Q: What are the two sequences?

A: The target is a DinB family protein from a Planctomycetales bacterium: MTTPLDTANSIEMLVDLWRDRLKAVPVGFAHSKPTADRWSISEVVGHLVDSACNNHQRFVRAQATDALEFPKYEQNDWVSAAHYRKLDWESLVTLWCEYNKLLACLIRNMPAKCLAVPCTITPYDTCTLEFLVIDYLDHLNHHLAILDARIAQQETP

The starting binder is a 65-residue minibinder: MKYTPEQIAEFKQMAKAYLRNDAYIKTGSGEYSKELSALLEKIDNMTDEEIAEYYDKDLKKYSWQ

The predicted pose of the binder on its target:
Amino acid sequence: MTTPLDTANSIEMLVDLWRDRLKAVPVGFAHSKPTADRWSISEVVGHLVDSACNNHQRFVRAQATDALEFPKYEQNDWVSAAHYRKLDWESLVTLWCEYNKLLACLIRNMPAKCLAVPCTITPYDTCTLEFLVIDYLDHLNHHLAILDARIAQQETP
Amino acid sequence: MKYTPEQIAEFKQMAKAYLRNDAYIKTGSGEYSKELSALLEKIDNMTDEEIAEYYDKDLKKYSWQ
């Protein structure tokens, strides 16, 4: 069973591992889209910032209520609106790293009594704050795995 | 099959990368244990249909993130 302390430590470990890997990606490659309908590496990292932003609010708000109700967000619309391919690549990686360190601190210090707070991300079924925290890490690892595959595979057209 | 061979190869790499990251956060080491190596070999030996089903299942997990 994963605890909030374990989850917080895992987030920090993944961020530390991936900071240097992402910074080593040449900026032209980071901003390049593999196809018109697939995100660039920078857009995937941008999506992880969007996820951090939405879950930061979910985690904090859940601790201040008996039951959280919070909307899902439209991932593609958020990435499109942010224009992550126009941001300085190293700055985007740094933001991602530091935001996740903030979230790890928040999770590590979350009062245990709050873990059972029911959370409904509209329109999905109700879960607990504990589930949201664990799911955040799993989602992070999911996208880092996508980036790993993308960086390892290069094709010359 | 609804995925190209190139997509299936990518999905295999994603599955293996997830397992490597997961092992790292649990052990603190980037070294391959016998258990991790066996899991990676299992992924390499899965059929295209098995990989496609794995990928489709995992995609649905994150629709609200």

Q: Where does the binder sit?

A: Its first and third helices meet the target's helical stretches Ser10 to Arg21 and Asp138 to Gln153, with the target's Arg38 loop and Gln75 also at the site. All structures and outcomes here are a model's predictions, plausible but untested by experiment.

Q: The first round is Leu59Phe, in binder helix 3, where the leucine has no steady hold on the target. What happens?

A: The modelled interaction gets stronger, and this becomes the current lead. Phe59 rests against the target's His142, and the binder's Asn21 gains packing with the target's Asn141. A broad aromatic ring may fill this space better than leucine.

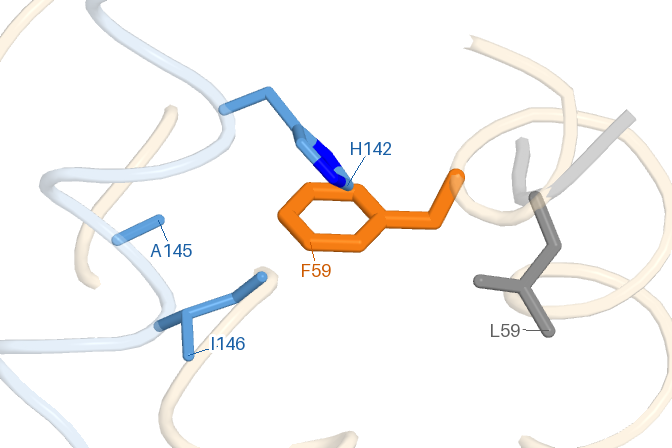
Leu59Phe near the target's His142, Ala145 and Ile146, with the old binder overlaid on the new pose, the old side chain gray, the new orange and target residues blue. Each close-up shows one of several predicted models, with close polar atoms joined by dashes; the text counts only contacts that most of the models share.

Q: In helix 1, Asp22 only grazes the target's Asn141. What about Asp22Tyr?

A: That design is less likely to bind, by the model, and is dropped. Tyrosine also just brushes the target's Asn141, so the contacts leave the decline unexplained.

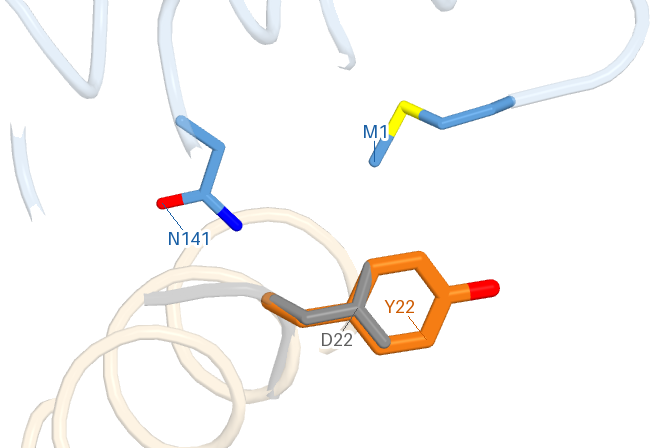
Asp22Tyr with the target's Met1 and Asn141.

Q: Tyr62 in helix 3 hydrogen-bonds to the target's Asp138 and packs against it, His139 and His142. What does Tyr62Phe do?

A: The modelled interaction hardly changes, so tyrosine stays. Phenylalanine keeps the packing without the hydrogen bond, suggesting that the ring matters more than its hydroxyl.

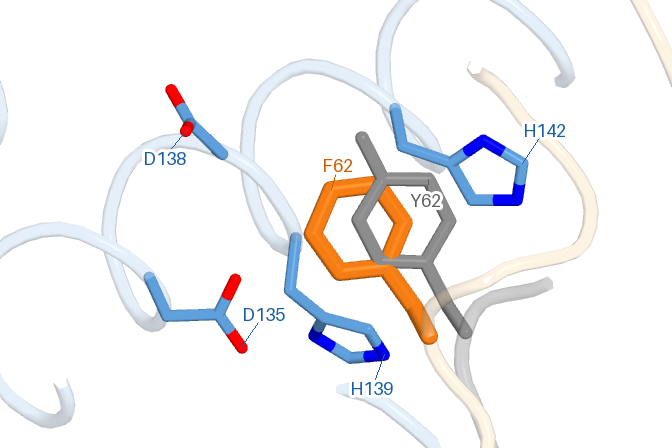
Tyr62Phe among the target's Asp135, Asp138, His139 and His142.

Q: Asn21 in helix 1 lies against the target's Leu14 and Asn141, hydrogen-bonding to its Trp18 and Asn141. How does Asn21Arg fare?

A: It is far less likely to bind, by the model, and is discarded. No reliable pose emerges. A long, charged side chain probably cannot fit where the compact amide finds its partners.

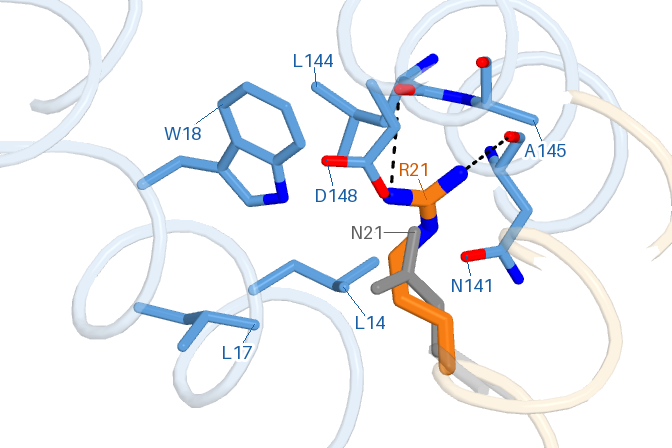
Asn21Arg near the target's Leu14, Trp18 and Asn141.

Q: And Tyr18Asn? This helix 1 tyrosine packs against the target's Asp138, Asn141 and His142, with a hydrogen bond to Asp138 and a backbone one to Asn141.

A: The modelled interaction becomes much weaker, so Tyr18 remains. The binder can no longer be placed with confidence. Asparagine is presumably too short to replace the ring's packing or reach the target's Asp138.

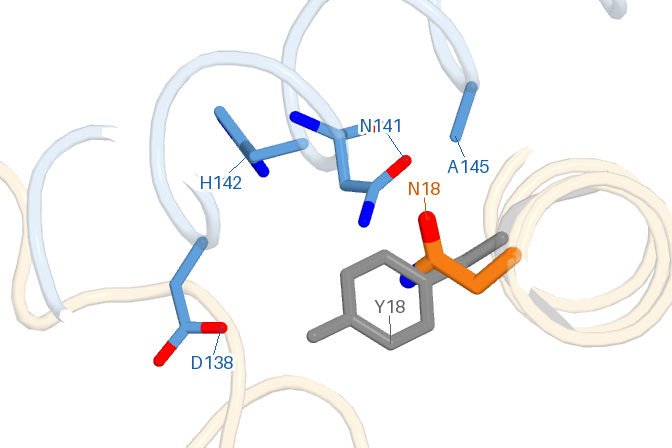
Tyr18Asn with the target's Asp138, Asn141, His142 and Ala145.

Q: The binder's Phe59 leans on the target's His142. What comes of Phe59Tyr?

A: Binding is about as likely, by the model, and phenylalanine stays. Tyr59 has no persistent target contact, and the binder's Asn21 loses its hydrogen bond to the target's Trp18. Either ring seems acceptable, so contact with the target's His142 cannot fully explain the advantage over leucine.

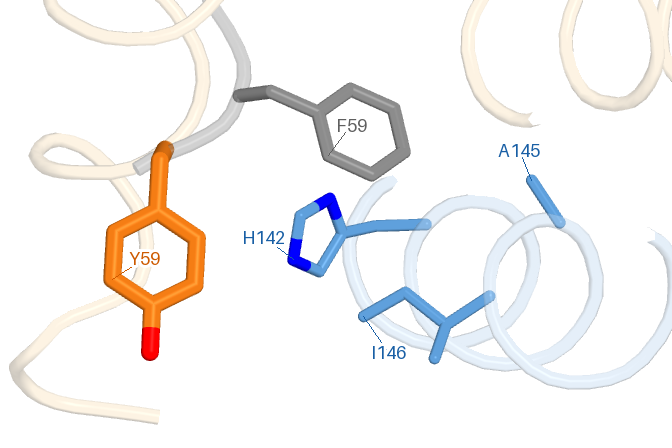
Phe59Tyr beside the target's His142, Ala145 and Ile146.

Q: Glu10 in helix 1 forms a salt bridge with the target's Arg38. What follows from Glu10Asp?

A: A weaker modelled interaction, so the mutation is left behind. Asp10 hydrogen-bonds to the target's Gln153 instead, while the binder's Trp64 gains contact with the target's Asp135. The shorter acid apparently cannot reach the arginine.

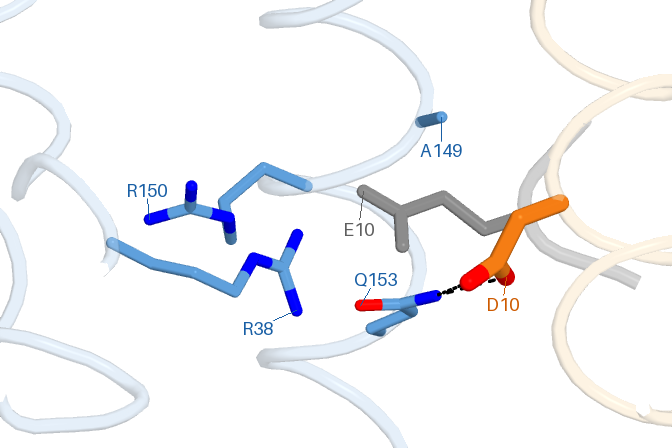
Glu10Asp with the target's Arg38, Ala149, Arg150 and Gln153.

Q: Ile25, also in helix 1, touches the target's Ser10, Leu14 and Leu137. How about Ile25Leu?

A: By the model, binding becomes far less likely, and the current lead stands. The complex has no dependable pose. Leucine is the same size but branches farther from the backbone, which may put bulk where the target has no room.

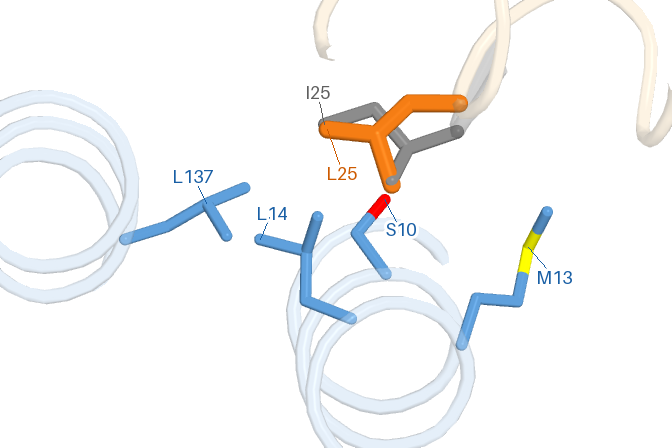
Ile25Leu near the target's Ser10, Met13, Leu14 and Leu137.

Q: Ala17 in helix 1 sits against the target's Ala145 and Asp148. What is the effect of Ala17Phe?

A: The modelled interaction weakens sharply, and alanine is kept. No convincing arrangement is found, probably because the helices pass too closely here to admit a ring.

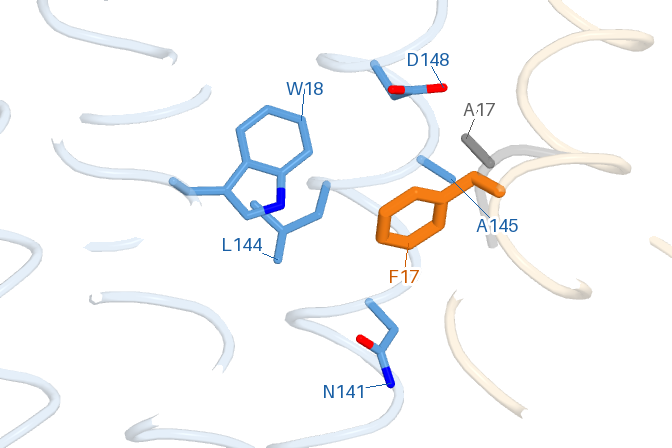
Ala17Phe with the target's Trp18, Asn141, Ala145 and Asp148.

Q: What about Asn21Trp, replacing the amide that contacts the target's Leu14, Trp18 and Asn141?

A: This design is much less likely to bind, by the model, and is set aside. Its placement is uncertain, as with arginine. Both replacements are large, so crowding and lost hydrogen bonds are plausible shared causes.

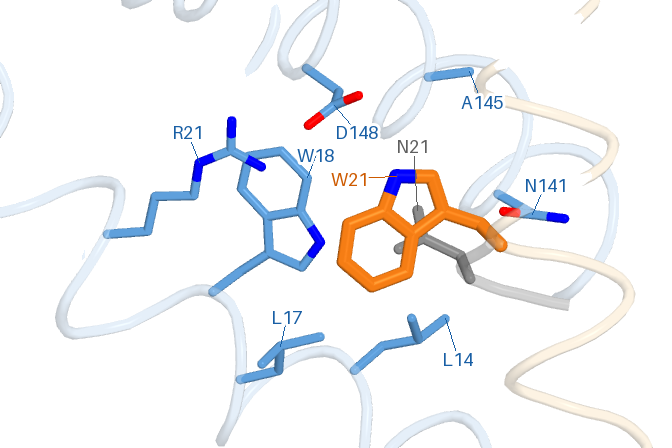
Asn21Trp near the target's Leu14, Trp18, Arg21 and Asn141.

Q: Ser63 in helix 3 hydrogen-bonds to the target's Tyr124. Where does Ser63Asp lead?

A: To a much stronger modelled interaction, making it the current lead. Asp63 forms a salt bridge with the target's Arg38 and packs against its Ile146. The binder's Asp58 gains a backbone hydrogen bond to the target's His142. Meanwhile, the binder's Glu10 gives up its salt bridge, and its Trp64 leaves the target's Arg58 and Ile121. The new charge pair probably helps, though the wider rearrangement may contribute too.

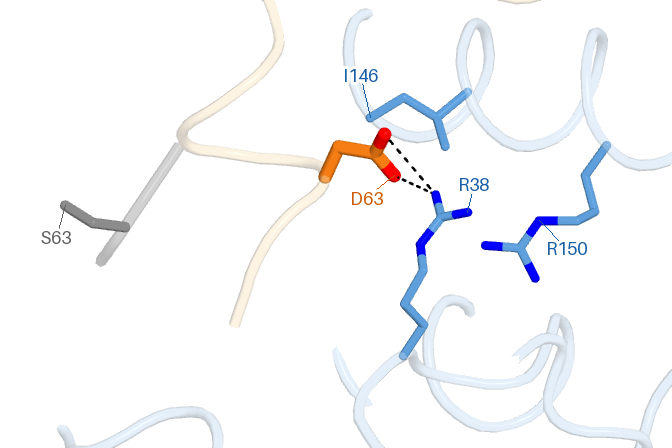
Ser63Asp with the target's Arg38, Ile146 and Arg150, the old binder overlaid on the new pose.

Q: The binder's Ile25 still meets the target's Ser10, Leu14 and Leu137. What does Ile25Ala do?

A: It is more likely to bind, by the model, and takes over as the current lead. Ala25 keeps contact with the target's Ser10 and Leu14 but not Leu137, and the binder's Trp64 settles against the target's Arg38. Together with the leucine result, this suggests a tight spot where less bulk eases the fit.

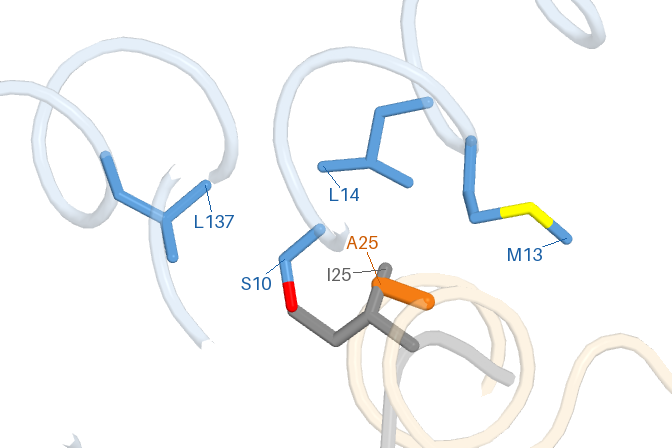
Ile25Ala near the target's Ser10, Met13, Leu14 and Leu137.

Q: Thr27 in helix 1 makes no lasting target contact. How does Thr27Lys turn out?

A: The modelled interaction gets weaker, so threonine stays. Lysine finds no steady partner either, and the binder's Asp63 loses its packing against the target's Ile146. Any effect seems indirect, and the contacts do not show how it arises.

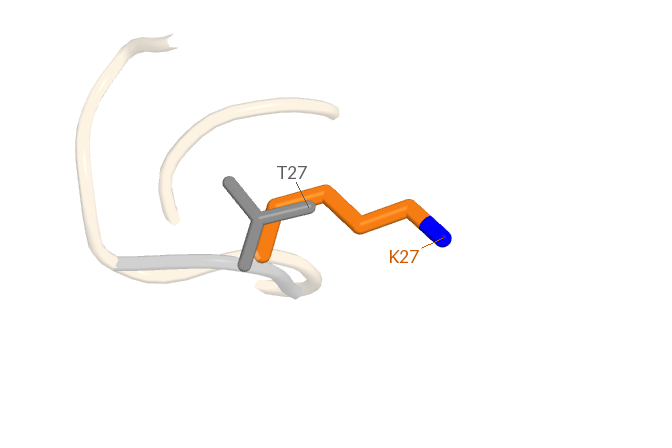
Thr27Lys, with no target residue near enough to draw.

Q: And Ala17Ser, where the binder's methyl group meets the target's Ala145 and Asp148?

A: The modelled interaction is essentially unchanged, and the current lead keeps alanine. Serine preserves both contacts and adds a hydrogen bond to the target's Asp148. Small size seems to be what counts, with the extra bond perhaps only repaying the cost of taking a hydroxyl out of water.

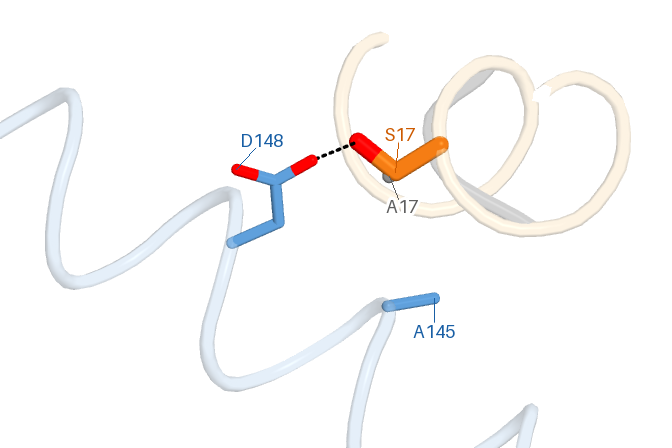
Ala17Ser beside the target's Ala145 and Asp148.

Q: Met14 in helix 1 packs against the target's Ile146. What happens with Met14Ile?

A: Binding is less likely, by the model, so methionine is retained. Ile14 touches the target's Ala145 and Ile146, the binder's Glu10 regains the target's Arg38, and its Tyr62 packs against the target's Asp138. However, Asp63 loses its salt bridge, Asp58 its backbone bond, and Phe59 its contact with the target's Ala145. The stiffer, branched side chain may push binder helix 3 out of position.

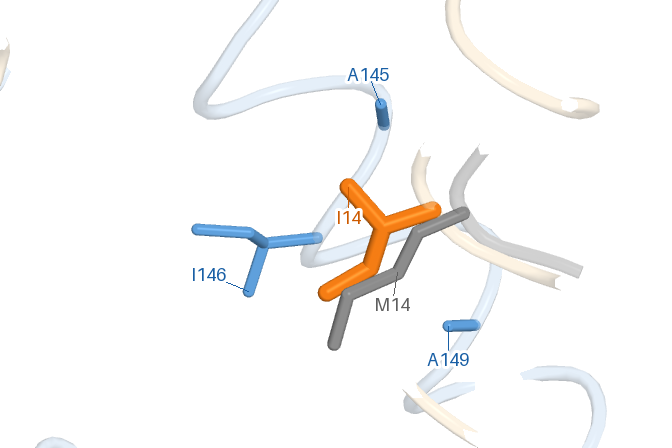
Met14Ile with the target's Ala145, Ile146 and Ala149.

Q: Lys34 in helix 2 has no regular contact with the target. What about Lys34Pro?

A: The modelled interaction stays about level, and the mutation is not adopted. Proline also makes no steady contact, though the binder's Trp64 slips off the target's Arg38. Proline often disrupts helices but seems tolerated here, away from the interface.

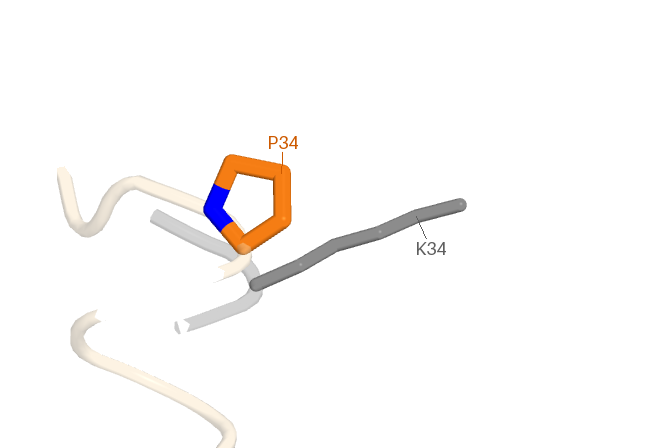
Lys34Pro, with no target residue close enough to show.

Q: Which design is best overall?

A: The one carrying Ile25Ala/Leu59Phe/Ser63Asp. It is far more likely to bind than the starting design, by the model, and its interface is confidently predicted. Its sequence is: MKYTPEQIAEFKQMAKAYLRNDAYAKTGSGEYSKELSALLEKIDNMTDEEIAEYYDKDFKKYDWQ

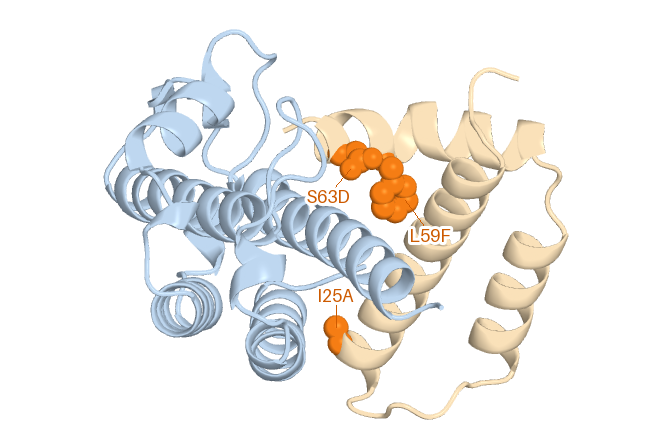
The whole final complex, with the target pale blue, the binder pale orange and side chains that differ from the start as orange spheres.

Q: What does this target want from a binder?

A: In helix 1, the predictions favor Tyr18 against the target's Asn141 and His142, and a compact Asn21 hydrogen-bonding to its Trp18 and Asn141. They also favor flexible Met14 against the target's Ile146, alanine or serine at binder position 17, and alanine at 25. The binder's Arg20 pairs with the target's Asp148 and its Tyr24 covers the target's Met13 and Leu17, though neither is varied here.

In helix 3, they favor aromatic rings at 59 and 62, near the target's His142, and aspartate at 63 to pair with its Arg38. They argue most strongly against bulk at binder positions 17 and 21, leucine at 25 and asparagine in place of the ring at 18. Asp10, Ile14, Tyr22 and Lys27 in the binder are also disfavored.